# Fitting a minibinder to adenylate kinase

The target was an adenylate kinase from Actinomycetes, possibly a single domain of the full protein. Its binding site spanned helices, strands and loops, mixing nonpolar side chains with charged ones and exposed backbone.

Target sequence: MIYLIGGPPRVGKSTLAWMLLDRAGLPGCPTDALVSMLQRAAPEHGVRHGTHPDKAVPAQPFLIEFIRASAEALDDSDPEDGYVIEGDIVTPAAATAAAGLGLPLASVFLGNAKLTPEHLRTAPDWLEGADDTTYREIATWVRDQSTALREACAVSGHVYIELGTGDTQGLERAYSTLVEWT

Starting minibinder, 70 residues: SKEEAKKDIGILFYVAEQDKIMAERGTKNAEAYKEFARFYLNFVIFIAKKYGDKESLKRAQDMLKELEKI

In silico complex, binder last:
């Protein structure tokens, strides 16, 4: 089975991916790896890192093909086997398109519509050394993307989970949603 | 830039190492995990050669050799 985790940065996607690896033995790929490869090898397609609103649009054909190829490389007869694909280019539209191809998918979408710059500073990660304006801009972008994602999931019937900073119970619900997928 | 290339290489090593660990566990999907790891490591070699990162090049080549022994 392919396990999809979507959502804007800093909402808990990598933590959930780590939980799947540690507890369920499910390895994965952050879609940042796919973006890095496309940006370097085929920049003419416009797939690049950043926080721009249309980031996922040029990436979608490549993401769908990556999902399809990953599913074909796996023996799906064993429900304990699988691969995790997580990132901000994993959208409800991409999950719907991949499901429409008959691929064996489980998916969850994470957001934090209340993320603050202060929360980002507690674990800076790739924001280390950034100025206050950058922290505010990223927090606003994450909140706006989370709100849009929640609405998209409601319309498309995908699972959205609102995660506050340090929300371990919300992460446990997200984990159970994926591993108990029927 | 070299800094950006090093970050990209870091992401690819992380993913390749996870797949290599899964292949080493010897599940029935070990060949699929080897194929995934090989894919990412070959792309590390591409970037490392382009930007003259000899340390990353050697590390990726060594991991590929280890991977083929599984």
């Amino acid at each position: 089975m392919i396990y999809l985790i979507g959502g804007p940065p800093r909402v808990g996607k990598s933590t959930l991916a780590w939980m799947l690896l540690d507890r369920a033995g499910l390895p994965g790929c952050p879609t940042d790896a796919l973006v890095s490869m496309l940006q370097r090898a085929a920049p003419e397609h416009g797939v690049r890192h950043g926080t721009h609103p249309d980031k996922a649009v040029p990436a979608q054909p490549f993401l769908i093909e990556f999902i399809r190829a990953s599913a074909e490389a796996l023996d799906d007869s064993d429900p304990e086997d699988g691969y995790v694909i997580e990132g901000d280019i994993v959208t409800p539209a991409a999950a719907t398109a991949a499901a429409g191809l008959g691929l064996p998918l489980a998916s969850v979408f994470l957001g934090n519509a209340k993320l603050t710059p202060e929360h980002l500073r507690t674990a800076p990660d790739w924001l280390e050394g950034a100025d206050d304006t950058t922290y505010r801009e990223i927090a606003t972008w994450v909140r706006d993307q989370s709100t849009a994602l929640r609405e998209a999931c409601a319309v498309s019937g995908h699972v959205y989970i609102e995660l506050g900073t340090g929300d371990t119970q919300g992460l446990e619900r997200a984990y159970s949603t994926l591993v108990e997928w029927t | 830039s070299k800094e950006e290339a090093k970050k990209d290489i870091g992401i690819l090593f992380y993913v390749a190492e996870q797949d290599k660990i899964m292949a080493e566990r010897g599940t029935k999907n070990a060949e699929a995990y080897k194929e995934f790891a090989r894919f990412y490591l070959n792309f590390v070699i591409f970037i490392a050669k382009k930007y003259g990162d000899k340390e990353s090049l050697k590390r990726a080549q060594d991991m590929l050799k280890e991977l083929e022994k599984i």

The binder met this site with two helices and the loop between them. Each mutant was made from the best design so far, the current lead, and compared with it. All structures and binding outcomes here were predictions, with no experiments behind them.

## Polar contacts on helix 1

The first mutant, D19N, put an amide in place of a binder aspartate that hydrogen-bonded to target Y83. It was predicted to weaken affinity for the target. No reliable pose emerged, so a role for the lost charge was only a guess.

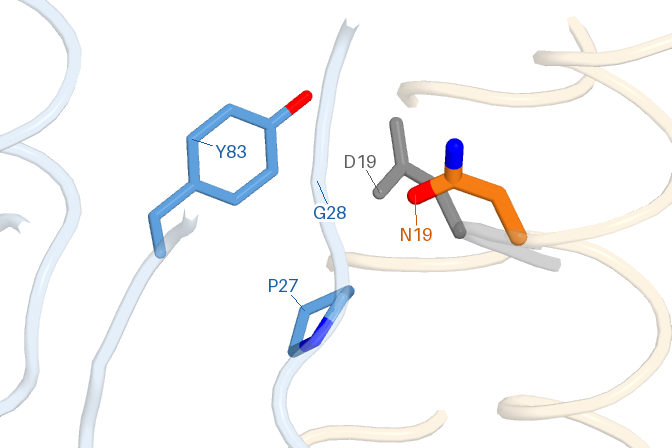
D19N beside target P27, G28 and Y83, with the old side chain gray, the new one orange and target residues blue. Here and below, any dashes link polar atoms that lie close in one sampled model; only those that persist from model to model count as bonds in the text.

D8M replaced an aspartate that lay against target S36, hydrogen-bonded to it and formed a salt bridge with target R40. In the modelled complex, this was an affinity-reducing change. The binder's placement became uncertain, plausibly because methionine could not pair with the arginine's charge.

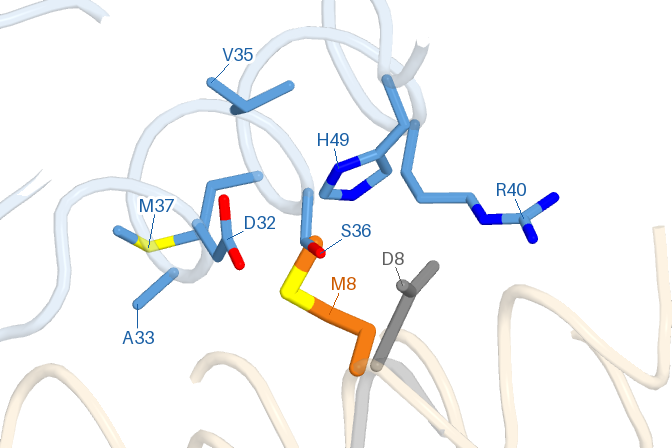
D8M laid onto the earlier design's pose, near target S36, M37, R40 and H49.

D19F exchanged the aspartate bonded to target Y83 for an aromatic ring. The predicted call was reduced binding. There was no dependable structure to inspect, but phenylalanine's bulk and lack of a hydrogen-bonding group may both have counted against it.

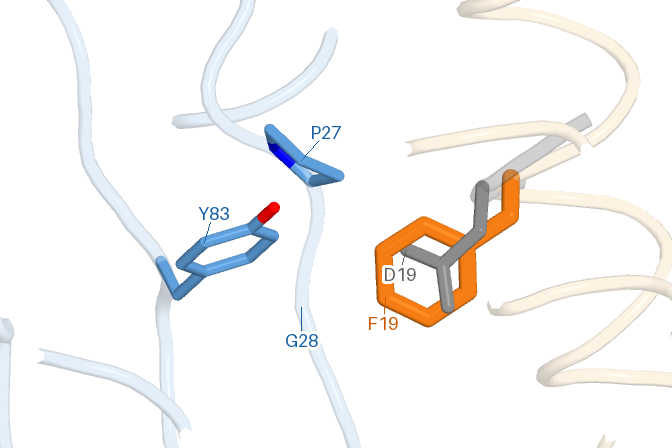
D19F with target P27, G28 and Y83.

D19E kept the charge facing target Y83 while lengthening the side chain by one carbon. Applied to the current lead, still the starting design, it was expected to disfavor binding. Its pose was also unresolved. Together, these substitutions suggested that position 19 needed both aspartate's charge and its short reach.

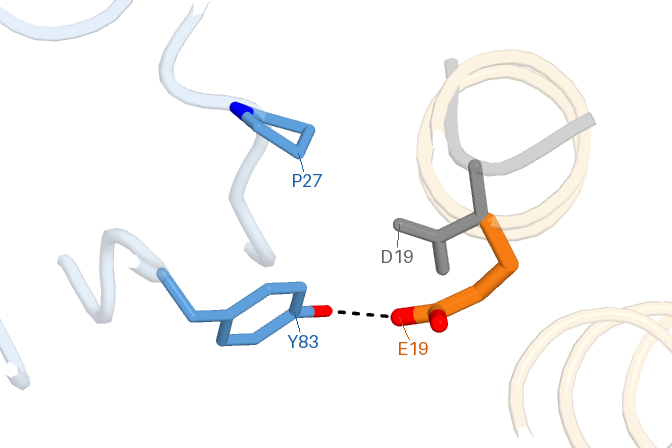
D19E next to target P27 and Y83.

## Along the face of helix 1

V15A trimmed a valine that rested on target C29 and P30. It was predicted to improve affinity greatly and became the current lead. The alanine kept the C29 contact, while binder Q18 gained packing against target P27 and a hydrogen bond to the G28 backbone. Binder M22 also reached target L21. The smaller side chain probably let the helix settle so that its neighbors could engage.

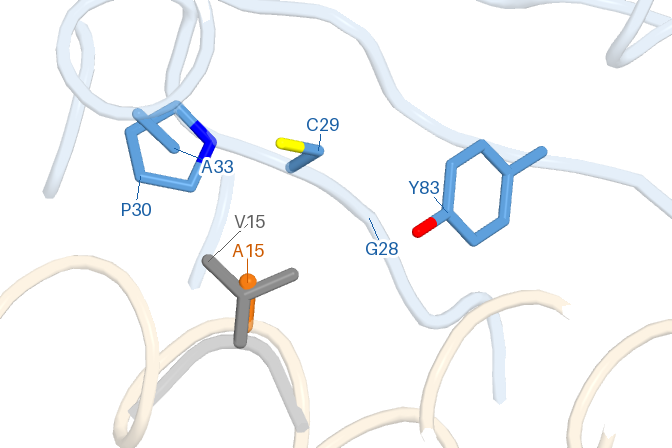
V15A among target G28, C29, P30, A33 and Y83.

D19N was then tried with A15 in place, where the aspartate both packed against and hydrogen-bonded to target Y83. It was computed to be a strongly affinity-reducing change. Asparagine preserved those interactions and added a bond to the target's G28 backbone. Other contacts appeared too, though binder Q18 and I47 lost their packing on target P27 and R40, respectively. The contacts did not explain so large a drop, leaving the missing charge as a possible cause.

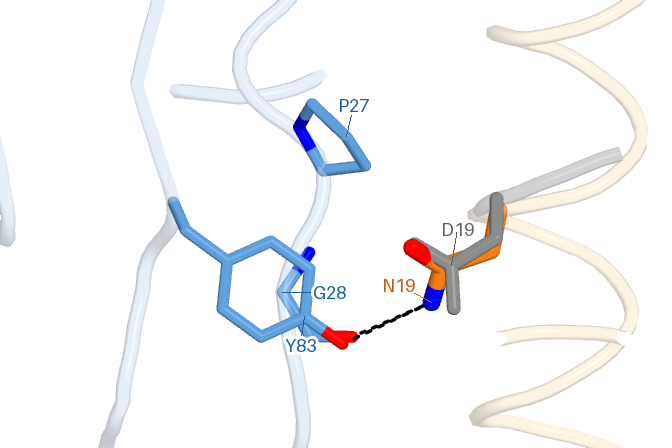
D19N in the V15A background, with target P27, G28 and Y83.

D8S put a small hydroxyl side chain where aspartate had engaged target S36 and R40. The prediction was much weaker binding. The binder could not be placed reliably, which suggested that polarity alone was no substitute for the salt bridge.

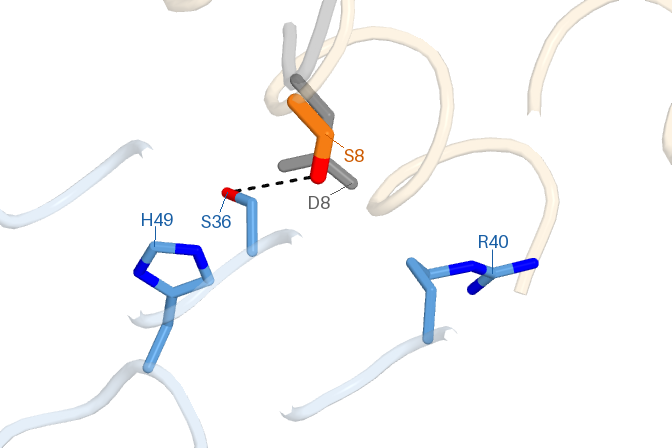
D8S near target S36, R40 and H49.

## The connecting loop and the contact with target R40

N29R changed a loop asparagine that packed against target L74 and D81 and hydrogen-bonded to D81 and the D75 backbone. On the current lead, it was predicted to disfavor binding heavily. Arginine bonded to the target's A73 backbone instead and lay against L74 and D75, while binder A15, M22 and F36 each lost packing. The longer side chain may have disturbed the fit well beyond the loop.

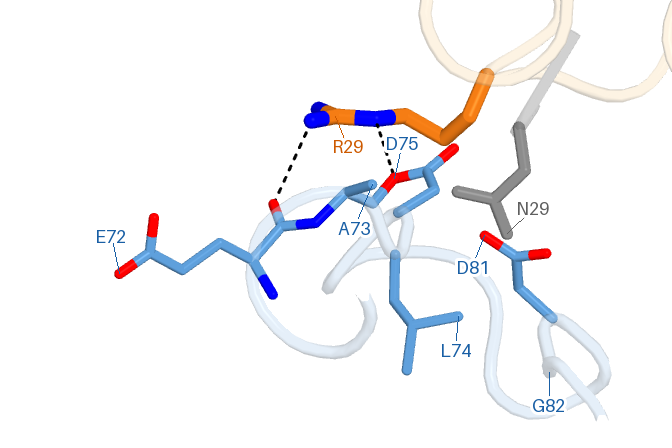
N29R with target A73, L74, D75 and D81.

T27R replaced a loop threonine that only grazed target D81. It was expected to leave affinity about as it was, and was not carried forward. Arginine made a salt bridge with D81 and hydrogen bonds to the target backbone at G25 and E80, while binder M22 lost target L21. The cost of ordering and desolvating a flexible side chain may have cancelled the gains.

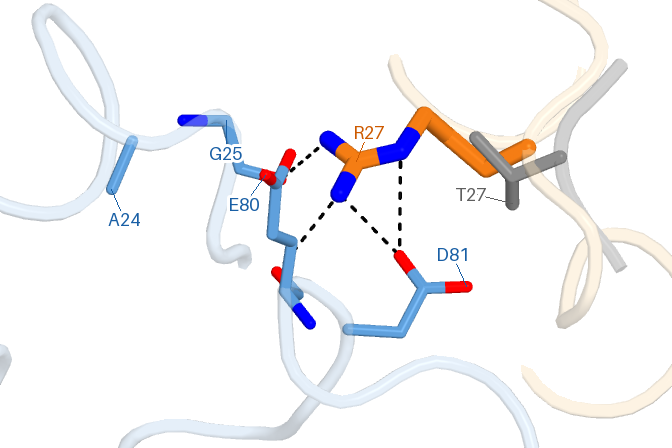
T27R beside target A24, G25, E80 and D81.

Back on helix 1, D8I swapped the partner of target S36 and R40 for a branched hydrocarbon. In the computed complex, it was a sharply affinity-reducing change. No trustworthy pose was found. Like methionine and serine, isoleucine lacked the negative charge that seemed to anchor this position.

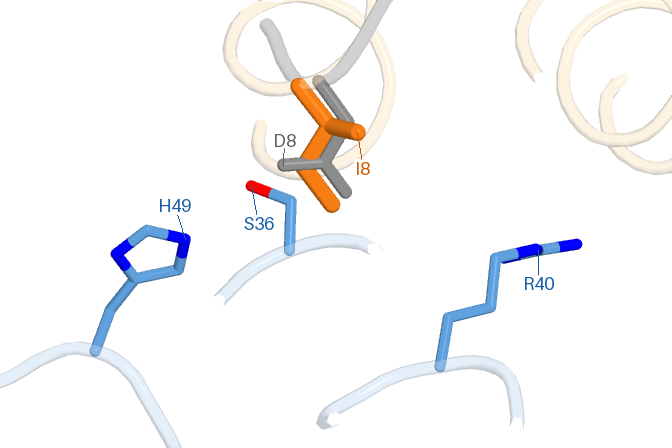
D8I with target S36, R40 and H49.

## The face of helix 2

Y33R replaced a tyrosine that sat against target P27 and Y83 and hydrogen-bonded to the G82 backbone. The predicted call was a large loss of binding. The pose became uncertain, perhaps because flexible, charged arginine could not reproduce the ring's packing.

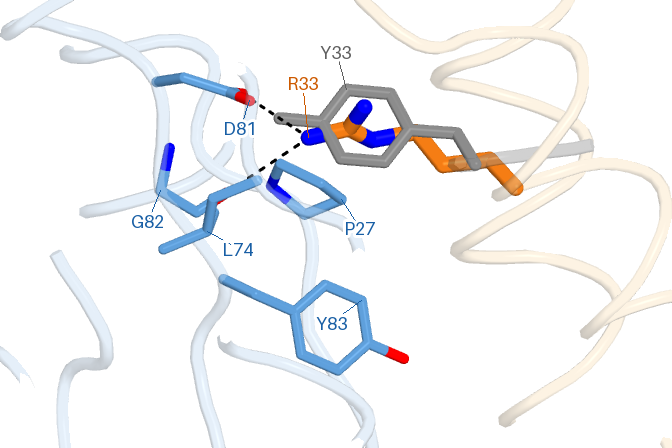
Y33R among target P27, L74, D81, G82 and Y83.

F43L shrank a side chain that contacted target M37, R40 and A41. Applied to the current lead, it was modelled as strongly disfavoring binding. No clear arrangement emerged. Leucine was still hydrophobic, so the size or flatness of the ring probably mattered.

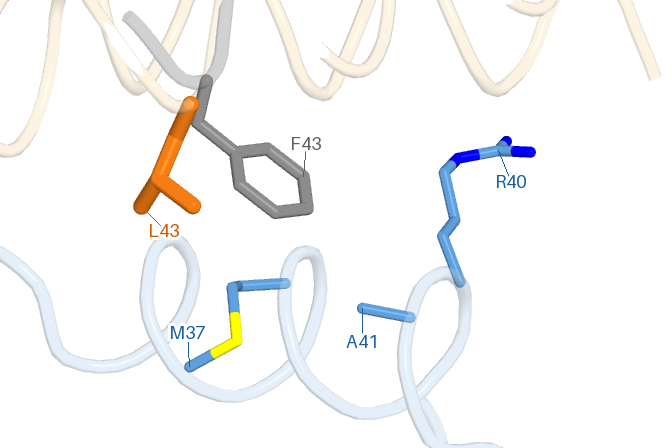
F43L beside target M37, R40 and A41.

E35F introduced a ring where glutamate had just brushed target A73. It was predicted to weaken affinity substantially. Phenylalanine found no lasting target contact, and packing on target R40 passed from binder F43 to Y51. These modest shifts did not account for the size of the loss.

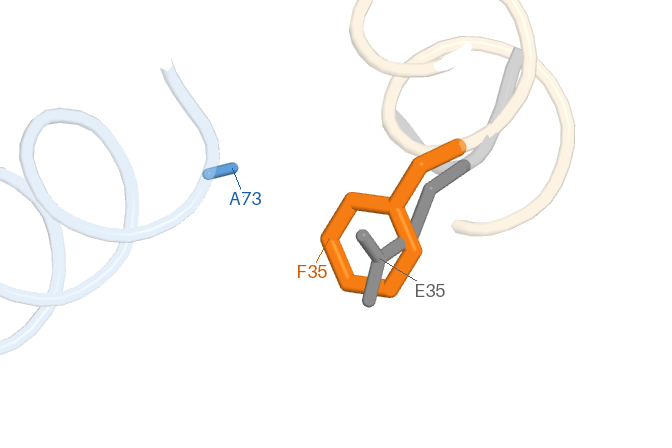
E35F near target A73.

A32G removed a methyl group that rested on target A73. This was computed to be a strongly affinity-reducing change. Glycine held no consistent contact, and although binder Y33 and Y51 gained interactions, A15, Q18 and M22 all lost packing. Glycine may have loosened the helix as well as leaving a gap.

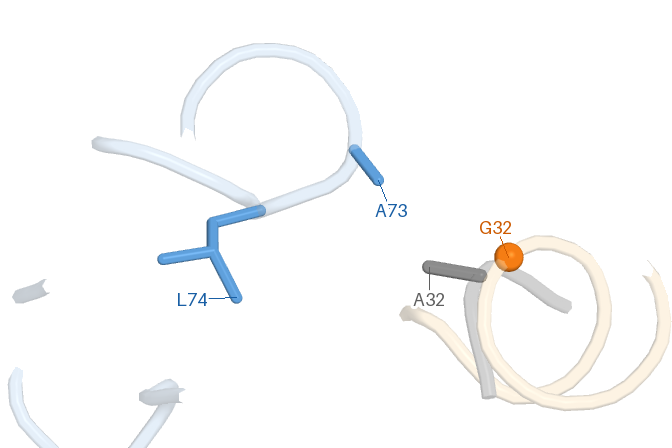
A32G with target A73 and L74.

Y33I substituted an aliphatic side chain for the tyrosine touching target P27, Y83 and the G82 backbone. The prediction was greatly reduced binding. As with arginine, no reliable pose resulted, suggesting that this position depended on tyrosine's ring, its hydroxyl or both.

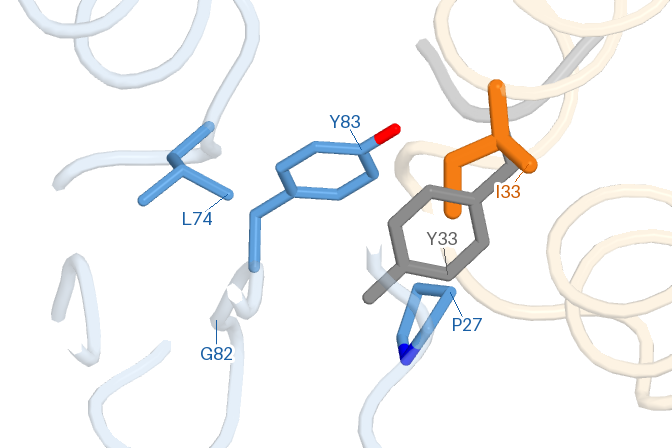
Y33I near target P27, L74, G82 and Y83.

## Where helix 1 approaches the loop

M22G removed a methionine side chain that lay across target L21, G25 and P27. Applied to the current lead, it was predicted to favor binding, and it was kept. Glycine only skimmed G25 and P27, but binder I21 now packed against target L21, binder R25 met target G25, and binder T27 hydrogen-bonded to target D81. Binder A32 lost its contact with target A73. Removing bulk probably let the neighboring residues approach more closely.

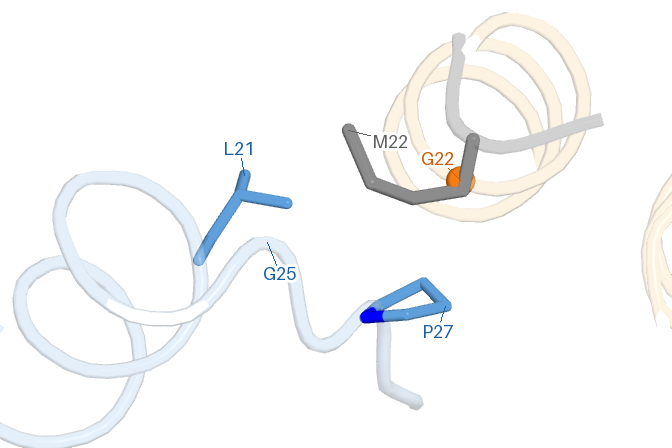
M22G beside target L21, G25 and P27.

## What this target wants from a binder

The best design carried V15A and M22G. Its interface was confidently modelled, and its predicted binding was far better than that of the starting design.

Final sequence: SKEEAKKDIGILFYAAEQDKIGAERGTKNAEAYKEFARFYLNFVIFIAKKYGDKESLKRAQDMLKELEKI

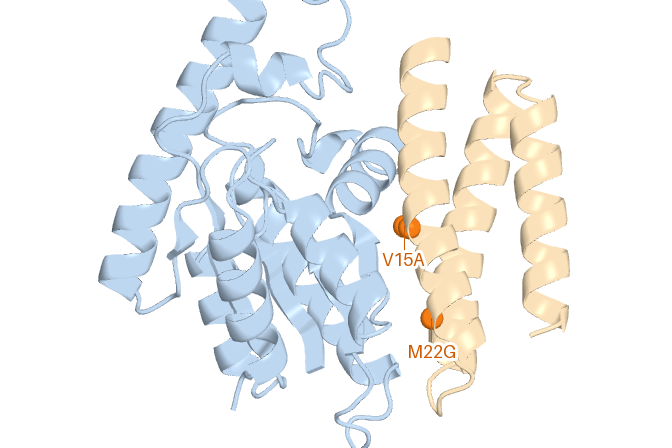
The whole final complex, with the target pale blue, the binder pale orange and the changes V15A and M22G as orange spheres.

The predictions favored small residues at binder positions 15 and 22, apparently giving Q18, I21 and R25 room to reach the target around L21 and G25 to G28. They also favored specific polar side chains: aspartate at 8 for target S36 and R40, aspartate at 19 for target Y83, and asparagine at 29 for target D75 and D81.

On helix 2, they favored aromatic rings, with Y33 against target P27 and Y83, and F43 against target M37, R40 and A41. Binder I11, L12, F36, F39 and Y40 supplied further packing, though none was tested by mutation.

The changes to avoid, by these predictions, were neutralizing either aspartate, lengthening D19 or N29, replacing the rings at 33 or 43, and placing phenylalanine at 35 or glycine at 32. Extra polar contacts alone did not ensure a predicted gain, and trimming helped only where the neighboring residues appeared to fit better as a result.